The target is a GAF domain-containing protein from Sphaerotilaceae, possibly just one domain of it: MLTPPVLNDEIERLESLRNLLILDSPQEQRFDWLVRYAAEQFDMPIAAFSLIDDRRQWFKAKIGLEVNETPRDISFCGHAIANDEIFIVEDALDDERFFDNPLVTEGLKIRFYAGAAVKSPDGKRIGVLCVIDTKPRKLSSLQLQILNALRDLAASDFQTQPSAEG

The starting design is an 82-residue minibinder: MSEKDEKVFKKLMKLVNQEIKEFEENEDEDLEERVEKFEEKIKEIAKEIDDEDAEEFLFIIALMVAILVLLGIEEKREKKKQ

Predicted starting complex, target first:
């Protein structure tokens, strides 16, 4: 199992994430509807807007997931924040990085993952909008464009939330 | 959401996908004109949703997804013309 990379700007990234005051905050309809839209758009049983904290991924919004967080070390979204490009695993059982990951071999039994990194207002990749299936998938060019658009909308909705320094 | 509202939601998503595909296939089409027509169609479908919160959020999401994708297609076209 390959663990997610620690980014070169990790201290600044975590500071940016925590300054938003979004971790452990209540559910919000704007993110819940966005994630629901993603799940229906891709016809996939699982979708989430996850935030990548130091040692955990925490789900701000989710469909098809029973837990509110997982360890960062087993997460797919931890890999997705490393780059701007959509992170895709077409079949996790055929992927040397993930075939023995507990999210693949147990519980959810993930086969397909696609995640687009969401940036904070200061440009740090603090979270991921993702869609997940229990069977292998391939995304078309149009589907990739739609996922990028949903990620951009997540970033926009995120910025309209009142921030308070306190 | 009601079962009716779920059907309208799926109808809205089909519209989004169809309009994007049509714009992508018609390379000479004016972006602004497509967006105006698309906004009208999304608005008409979204009005069929009974849940007022669902109507509001789904209209905004569908419209913004379409606009963002269409802008990306247009940007690619301008780069090819250079």
């Amino acid at each position: 199992m390959l663990t997610p990379p620690v980014l070169n700007d990790e201290i600044e990234r975590l500071e940016s994430l925590r300054n938003l005051l979004i971790l452990d905050s209540p559910q919000e309809q704007r993110f819940d509807w966005l994630v629901r839209y993603a799940a229906e758009q891709f016809d996939m049983p699982i979708a989430a807007f996850s935030l990548i904290d130091d040692r955990r991924q925490w789900f701000k919004a989710k469909i098809g997931l029973e837990v509110n967080e997982t360890p960062r070390d087993i997460s797919f979204c931890g890999h997705a924040i490393a780059n701007d490009e959509i992170f895709i695993v077409e079949d996790a059982l055929d992927d040397e990085r993930f075939f023995d990951n507990p999210l693949v071999t147990e519980g959810l039994k993930i086969r397909f993952y696609a995640g687009a990194a969401v940036k904070s207002p200061d440009g740090k990749r603090i979270g991921v909008l993702c869609v997940i299936d229990t069977k292998p998938r391939k995304l078309s060019s149009l589907q990739l464009q739609i996922l990028n658009a949903l990620r951009d909308l997540a970033a926009s909705d995120f910025q309209t939330q009142p921030s308070a320094e306190g | 959401m009601s079962e009716k509202d779920e059907k309208v939601f799926k109808k809205l998503m089909k519209l989004v996908n169809q309009e994007i595909k049509e714009f992508e296939e018609n390379e000479d089409e004016d972006l602004e004109e497509r967006v105006e027509k698309f906004e009208e169609k999304i608005k008409e479908i979204a009005k069929e949703i009974d849940d007022e919160d669902a109507e509001e959020f789904l209209f905004i999401i569908a419209l913004m997804v379409a606009i963002l994708v269409l802008l990306g297609i247009e940007e690619k076209r301008e780069k090819k013309k250079q």

The site is helical. One stretch of the target presents Q29, R30, W33, L34, R36, Y37, E40 and Q41, and another presents L142, Q145, I146, A149, L150 and L153. The binder meets them mainly with helices 1 and 3. All structures and binding outcomes here are computed predictions, not measurements. Each variant is made from, and compared with, the best design so far, called the incumbent.

## Variant 1: A54L and F57W

In binder helix 3, A54 rests on the target's W33, and F57 on Q29, R30 and W33. Enlarging both is predicted to impair binding severely. No reliable pose emerges. Crowding around W33 is plausible, though either edit could be responsible.

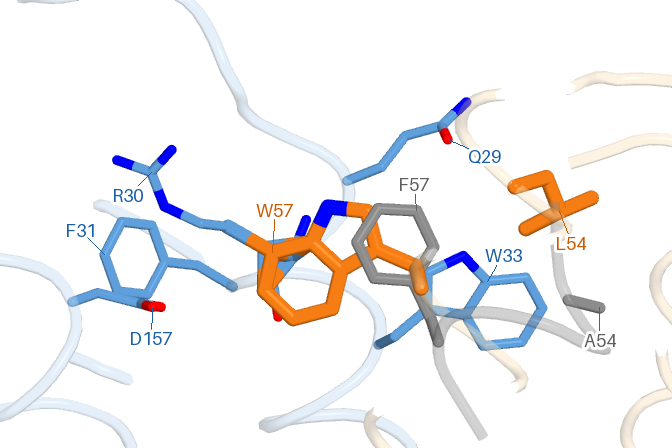
F57W and A54L near Q29, R30 and W33, with old side chains gray, new ones orange and target residues blue. Each close-up shows one of several predicted models, with close polar atoms joined by dashes; some don't hold up in repeat predictions, and the text doesn't count them.

## Variant 2: I61L and V65F

Further along helix 3, I61 touches the target's W33, L34, Y37 and L153, while V65 touches I146 and L150. The variant is a far poorer predicted binder, with no dependable placement. Both new residues are hydrophobic, so shape or size is the likelier problem.

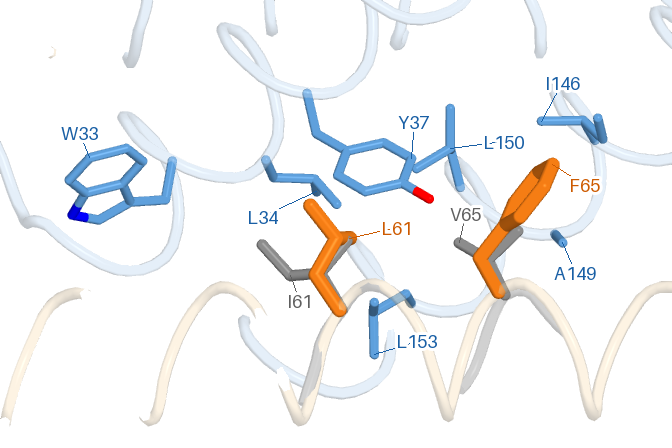
I61L and V65F, laid onto the earlier design's pose, near W33, L34, Y37, I146, L150 and L153.

## Variant 3: L58F

The binder's L58, in helix 3, lies against the target's W33. With phenylalanine there, the modelled interaction gets much weaker and the pose becomes uncertain. Aromatic rings can pack well together, but this one may be unable to adopt leucine's fit.

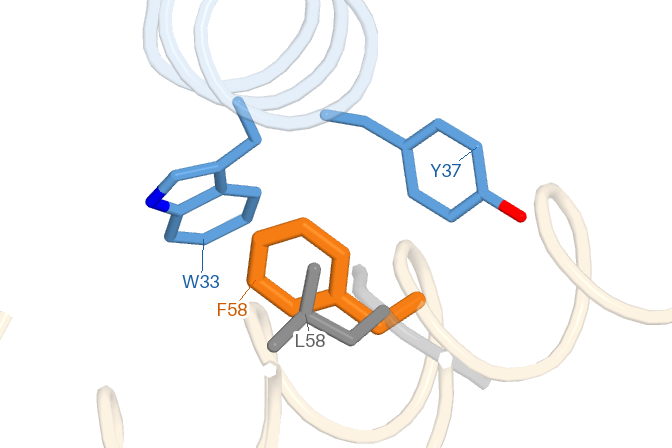
L58F beside the target's W33 and Y37.

## Variant 4: M13D and I73Y

M13 in binder helix 1 packs against the target's Y37, E40 and Q41; I73 in helix 3 only grazes Q145. This variant is predicted to bind far worse and finds no convincing pose. Aspartate would put negative charge beside E40 and remove nonpolar surface, but the tyrosine could also contribute.

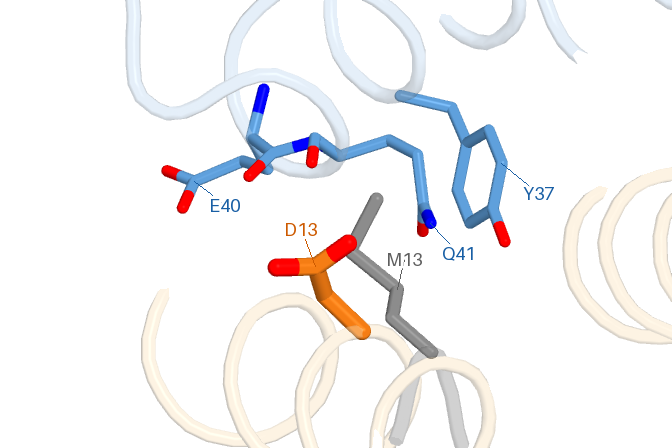
M13D beside the target's Y37, E40 and Q41.

## Variant 5: I61L

Here the binder's I61, which touches the target's W33, L34, Y37 and L153, changes alone. The edit is predicted to impair binding sharply, leaving no trustworthy pose. Leucine is the same size but branches one carbon further out, suggesting that exact shape matters. This edit could by itself account for variant 2.

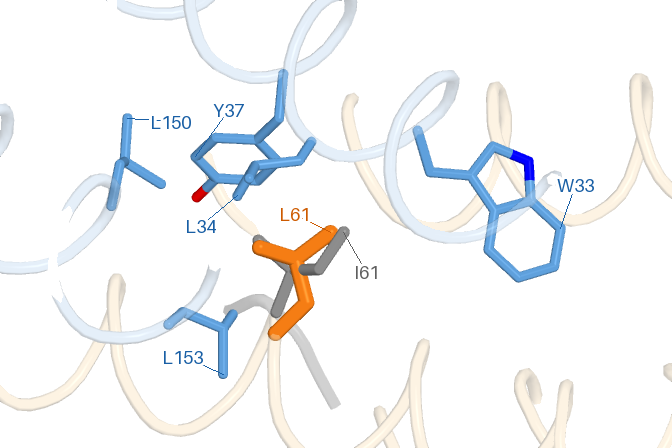
I61L among the target's W33, L34, Y37, L150 and L153.

## Variant 6: F57M

Methionine replaces the binder ring that lies on the target's Q29, R30 and W33. The modelled interaction gets weaker. M57 keeps R30 and W33 but misses Q29, and the binder's D53 loses its hydrogen bond to Q29. A flat ring probably supports this end of the interface better than a flexible chain.

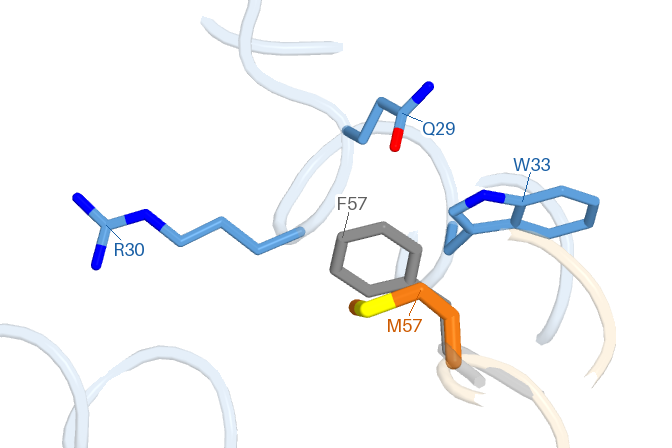
F57M beside the target's Q29, R30 and W33.

## Variant 7: A62S and M64G

In binder helix 3, A62 barely reaches the target's Y37, and M64 packs against L153. The pair is predicted to improve binding and becomes the incumbent. S62 packs against Y37 and hydrogen-bonds to it, the binder's L58 also reaches Y37, and G64 only brushes L153. The added hydroxyl may help, or losing methionine's bulk may let the helix settle; their contributions cannot be separated.

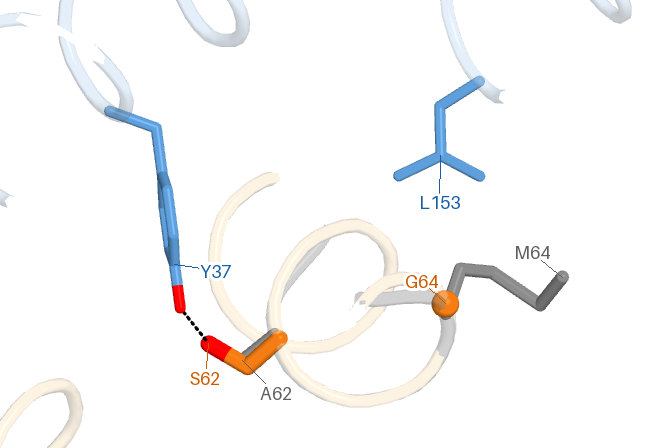
A62S and M64G with the target's Y37 and L153.

## Variant 8: M1E and A54L

M1, in the binder's opening loop, and A54 both touch the target's W33. The result is a poorer predicted binder. E1 only skims R36. L54 stays on W33, but the binder's D53 and F57 lose Q29, and D53 moves against W33. Leucine may displace this end of the helix, though the loss of methionine could matter too.

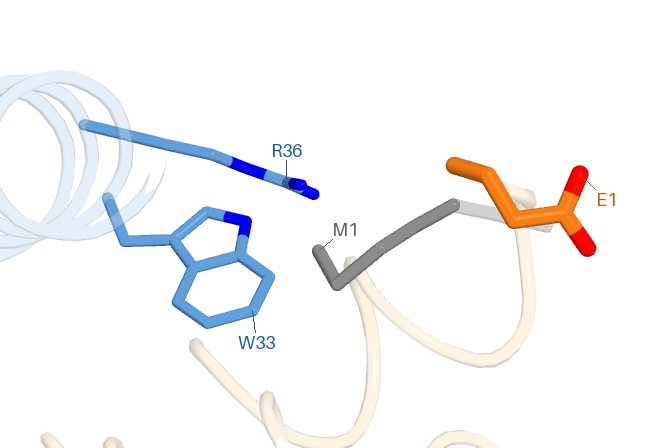
M1E near the target's W33 and R36.

## Variant 9: M13I

The binder's M13 lies against the target's Y37, E40 and Q41. With isoleucine, the modelled interaction gets stronger, and the edit joins S62 and G64 in the incumbent. I13 keeps the same partners, while the binder's I20 gains I146 and V65 gains Y37. A stiffer nonpolar side chain may seat the helices better. L58 loses Y37 and S62 loses its hydrogen bond, so that bond appears dispensable.

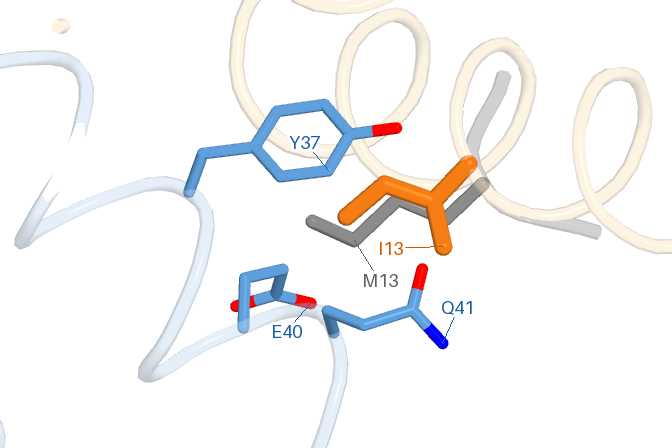
M13I beside the target's Y37, E40 and Q41.

## Variant 10: F9L and A54M

F9 in binder helix 1 spans the target's R36, Y37 and E40, and A54 sits on W33. Together the edits are predicted to impair binding. L9 falls short of E40; M54 keeps W33, but the binder's D53 leaves Q29 and I20 leaves I146. Reduced reach at 9 and extra bulk at 54 are both possible causes.

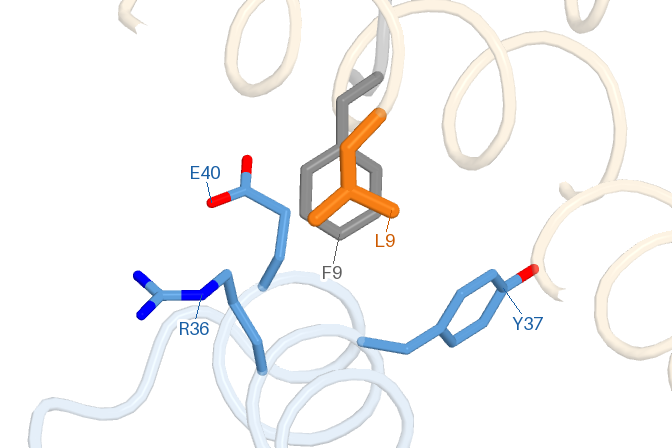
F9L beside the target's R36, Y37 and E40.

## Variant 11: A54M

Now only the binder's A54, against the target's W33, changes. This variant is predicted to bind worse. M54 still touches W33, but the binder's M1 no longer does, and D53 trades Q29 for W33. F57 gains L34 and I61 gains L153, evidently without compensating. The shift resembles that seen with leucine, suggesting that position 54 needs to stay small.

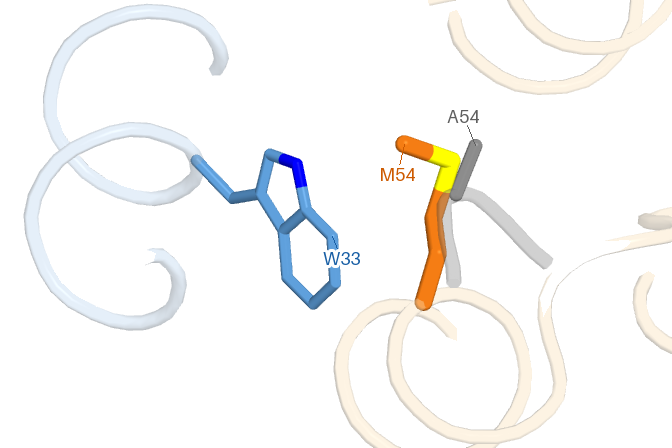
A54M against the target's W33.

## Variant 12: D53E and L58Y

In binder helix 3, D53 hydrogen-bonds to the target's Q29, and L58 touches W33. The modelled interaction weakens. E53 lies on W33 instead of Q29. Y58 packs against W33 and Y37 and hydrogen-bonds to the W33 backbone, while the binder's M1 and I61 lose W33 and F57 loses Q29. A ring can therefore fit at 58, perhaps aided by its hydroxyl, but the pair seems to disturb neighbouring packing.

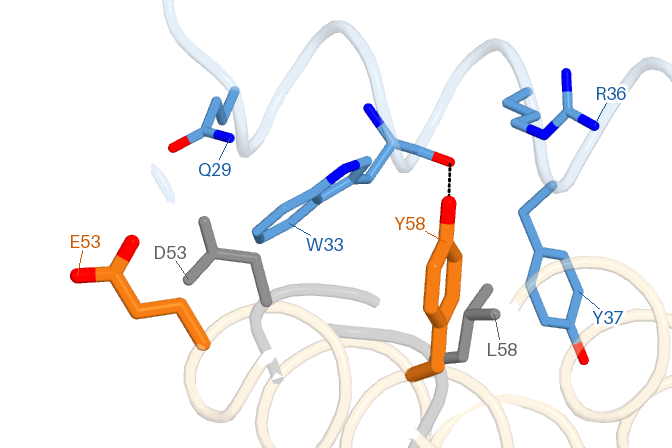
L58Y and D53E near the target's Q29, W33, R36 and Y37.

## Variant 13: I13V and I20Y

In binder helix 1, I13 contacts the target's Y37, E40 and Q41, and I20 contacts L142 and I146. The variant is a poorer predicted binder. Both positions keep their partners, and the binder's K76 gains a hydrogen bond to S141, yet V65 loses Y37 and I146, and V69 loses Q145. Either change in size might be unseating helix 3.

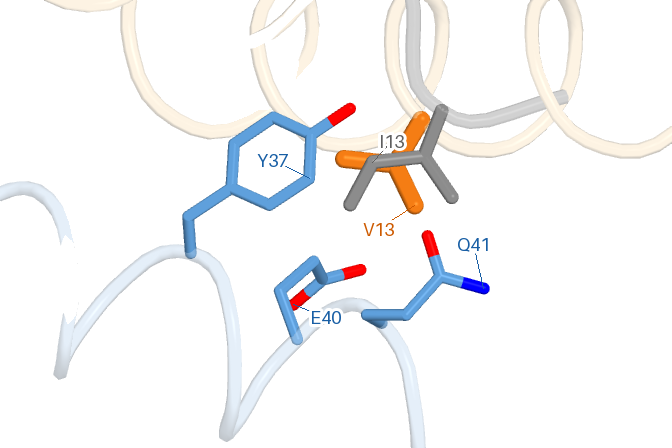
I13V beside the target's Y37, E40 and Q41.

## Variant 14: F9N and I61L

The binder's F9 covers the target's R36, Y37 and E40, while I61 sits against W33, L34 and Y37. Changing both is predicted to impair binding greatly. N9 abandons those partners for W33, and the binder's D51 replaces D53 at Q29. L61 keeps its neighbours, but V65 loses I146. Since I61L was damaging alone, the asparagine's share is unclear.

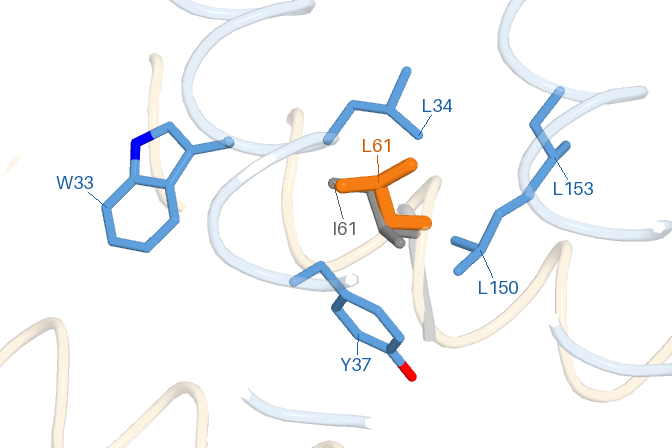
I61L among the target's W33, L34, Y37, L150 and L153.

## Variant 15: L58F and I73G

The binder's L58 rests on the target's W33, and I73 has only a glancing contact with Q145. The modelled interaction becomes far weaker. Neither new residue holds a stable contact, and the binder's I20 loses I146. This agrees with variant 3, although glycine may also loosen helix 3.

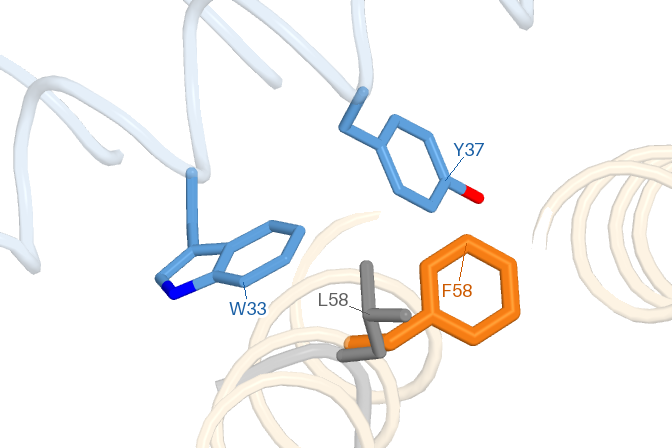
L58F near the target's W33 and Y37.

## Variant 16: D53S and S62M

The binder's D53 packs against and hydrogen-bonds to the target's Q29, while S62 hardly touches Y37. This pair is predicted to bind worse. S53 keeps the bond without the packing; M62 lies on Y37, but the binder's V65 loses I146. The contacts do not single out a cause, but keeping the Q29 bond is not enough.

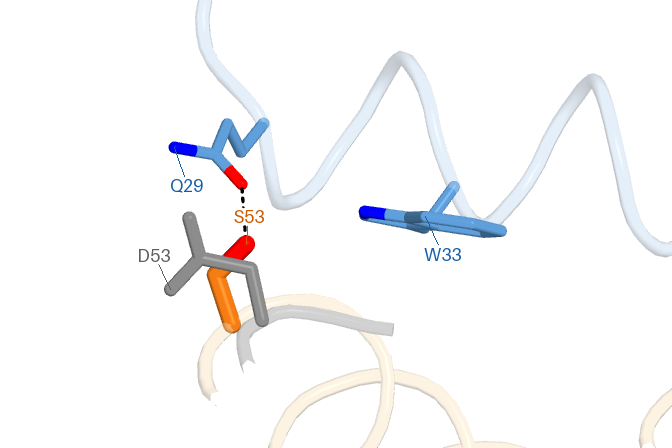
D53S near the target's Q29 and W33.

## Variant 17: E24L and S62D

E24 in binder helix 1 just brushes the target's Q145, as S62 does Y37. The result is a much poorer predicted binder, with no reliable pose. Such light contacts do little to explain it. Aspartate may be costly to bury near Y37, or leucine may disturb the binder itself.

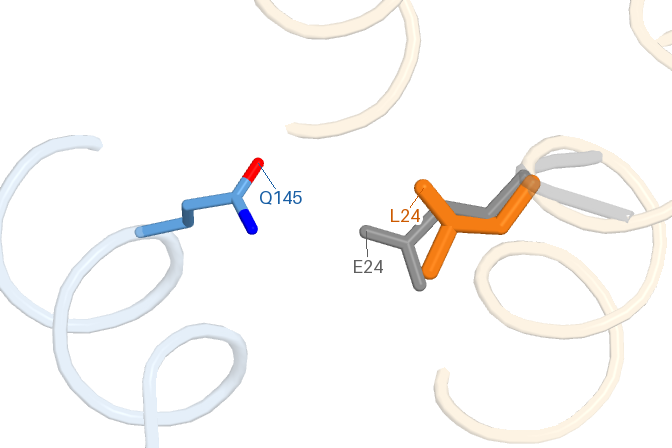
E24L, laid onto the earlier design's pose, near the target's Q145.

## What the target wants

The best design is variant 9, carrying M13I, A62S and M64G: MSEKDEKVFKKLIKLVNQEIKEFEENEDEDLEERVEKFEEKIKEIAKEIDDEDAEEFLFIISLGVAILVLLGIEEKREKKKQ

It is predicted to bind far better than the starting design, and its modelled interface is confident.

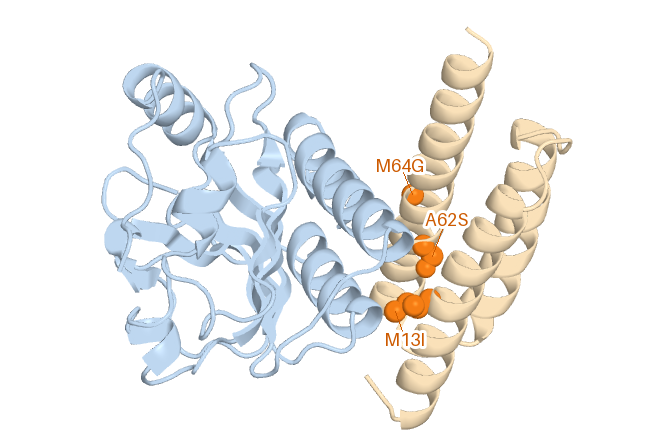
The final complex, with the target pale blue, the binder pale orange and side chains that differ from the start as orange spheres.

The predictions favor closely fitted nonpolar side chains around the target's W33 and Y37. On binder helix 3, that means a small alanine at 54, phenylalanine at 57, leucine at 58 and isoleucine at 61, with D53 hydrogen-bonding to Q29. Serine at 62 and glycine at 64 are favored as a pair.

On helix 1, the predictions favor isoleucine at 13 against the target's Y37, E40 and Q41. F9 covers R36, Y37 and E40, and E6 forms a salt bridge with R36. The binder's I20, V65, L68 and V69 cover the largely hydrophobic stretch from L142 to L153. These residues were never edited alone, so their individual requirements are less certain.

The clearest things to avoid are leucine at 61, phenylalanine at 58, methionine at 57 and added bulk at 54. Aspartate at 13 or 62 is suspect, though seen only in paired edits. Judge a new contact by what happens to its neighbours, since several poorer predicted binders gain contacts while losing their hold on Q29 or I146.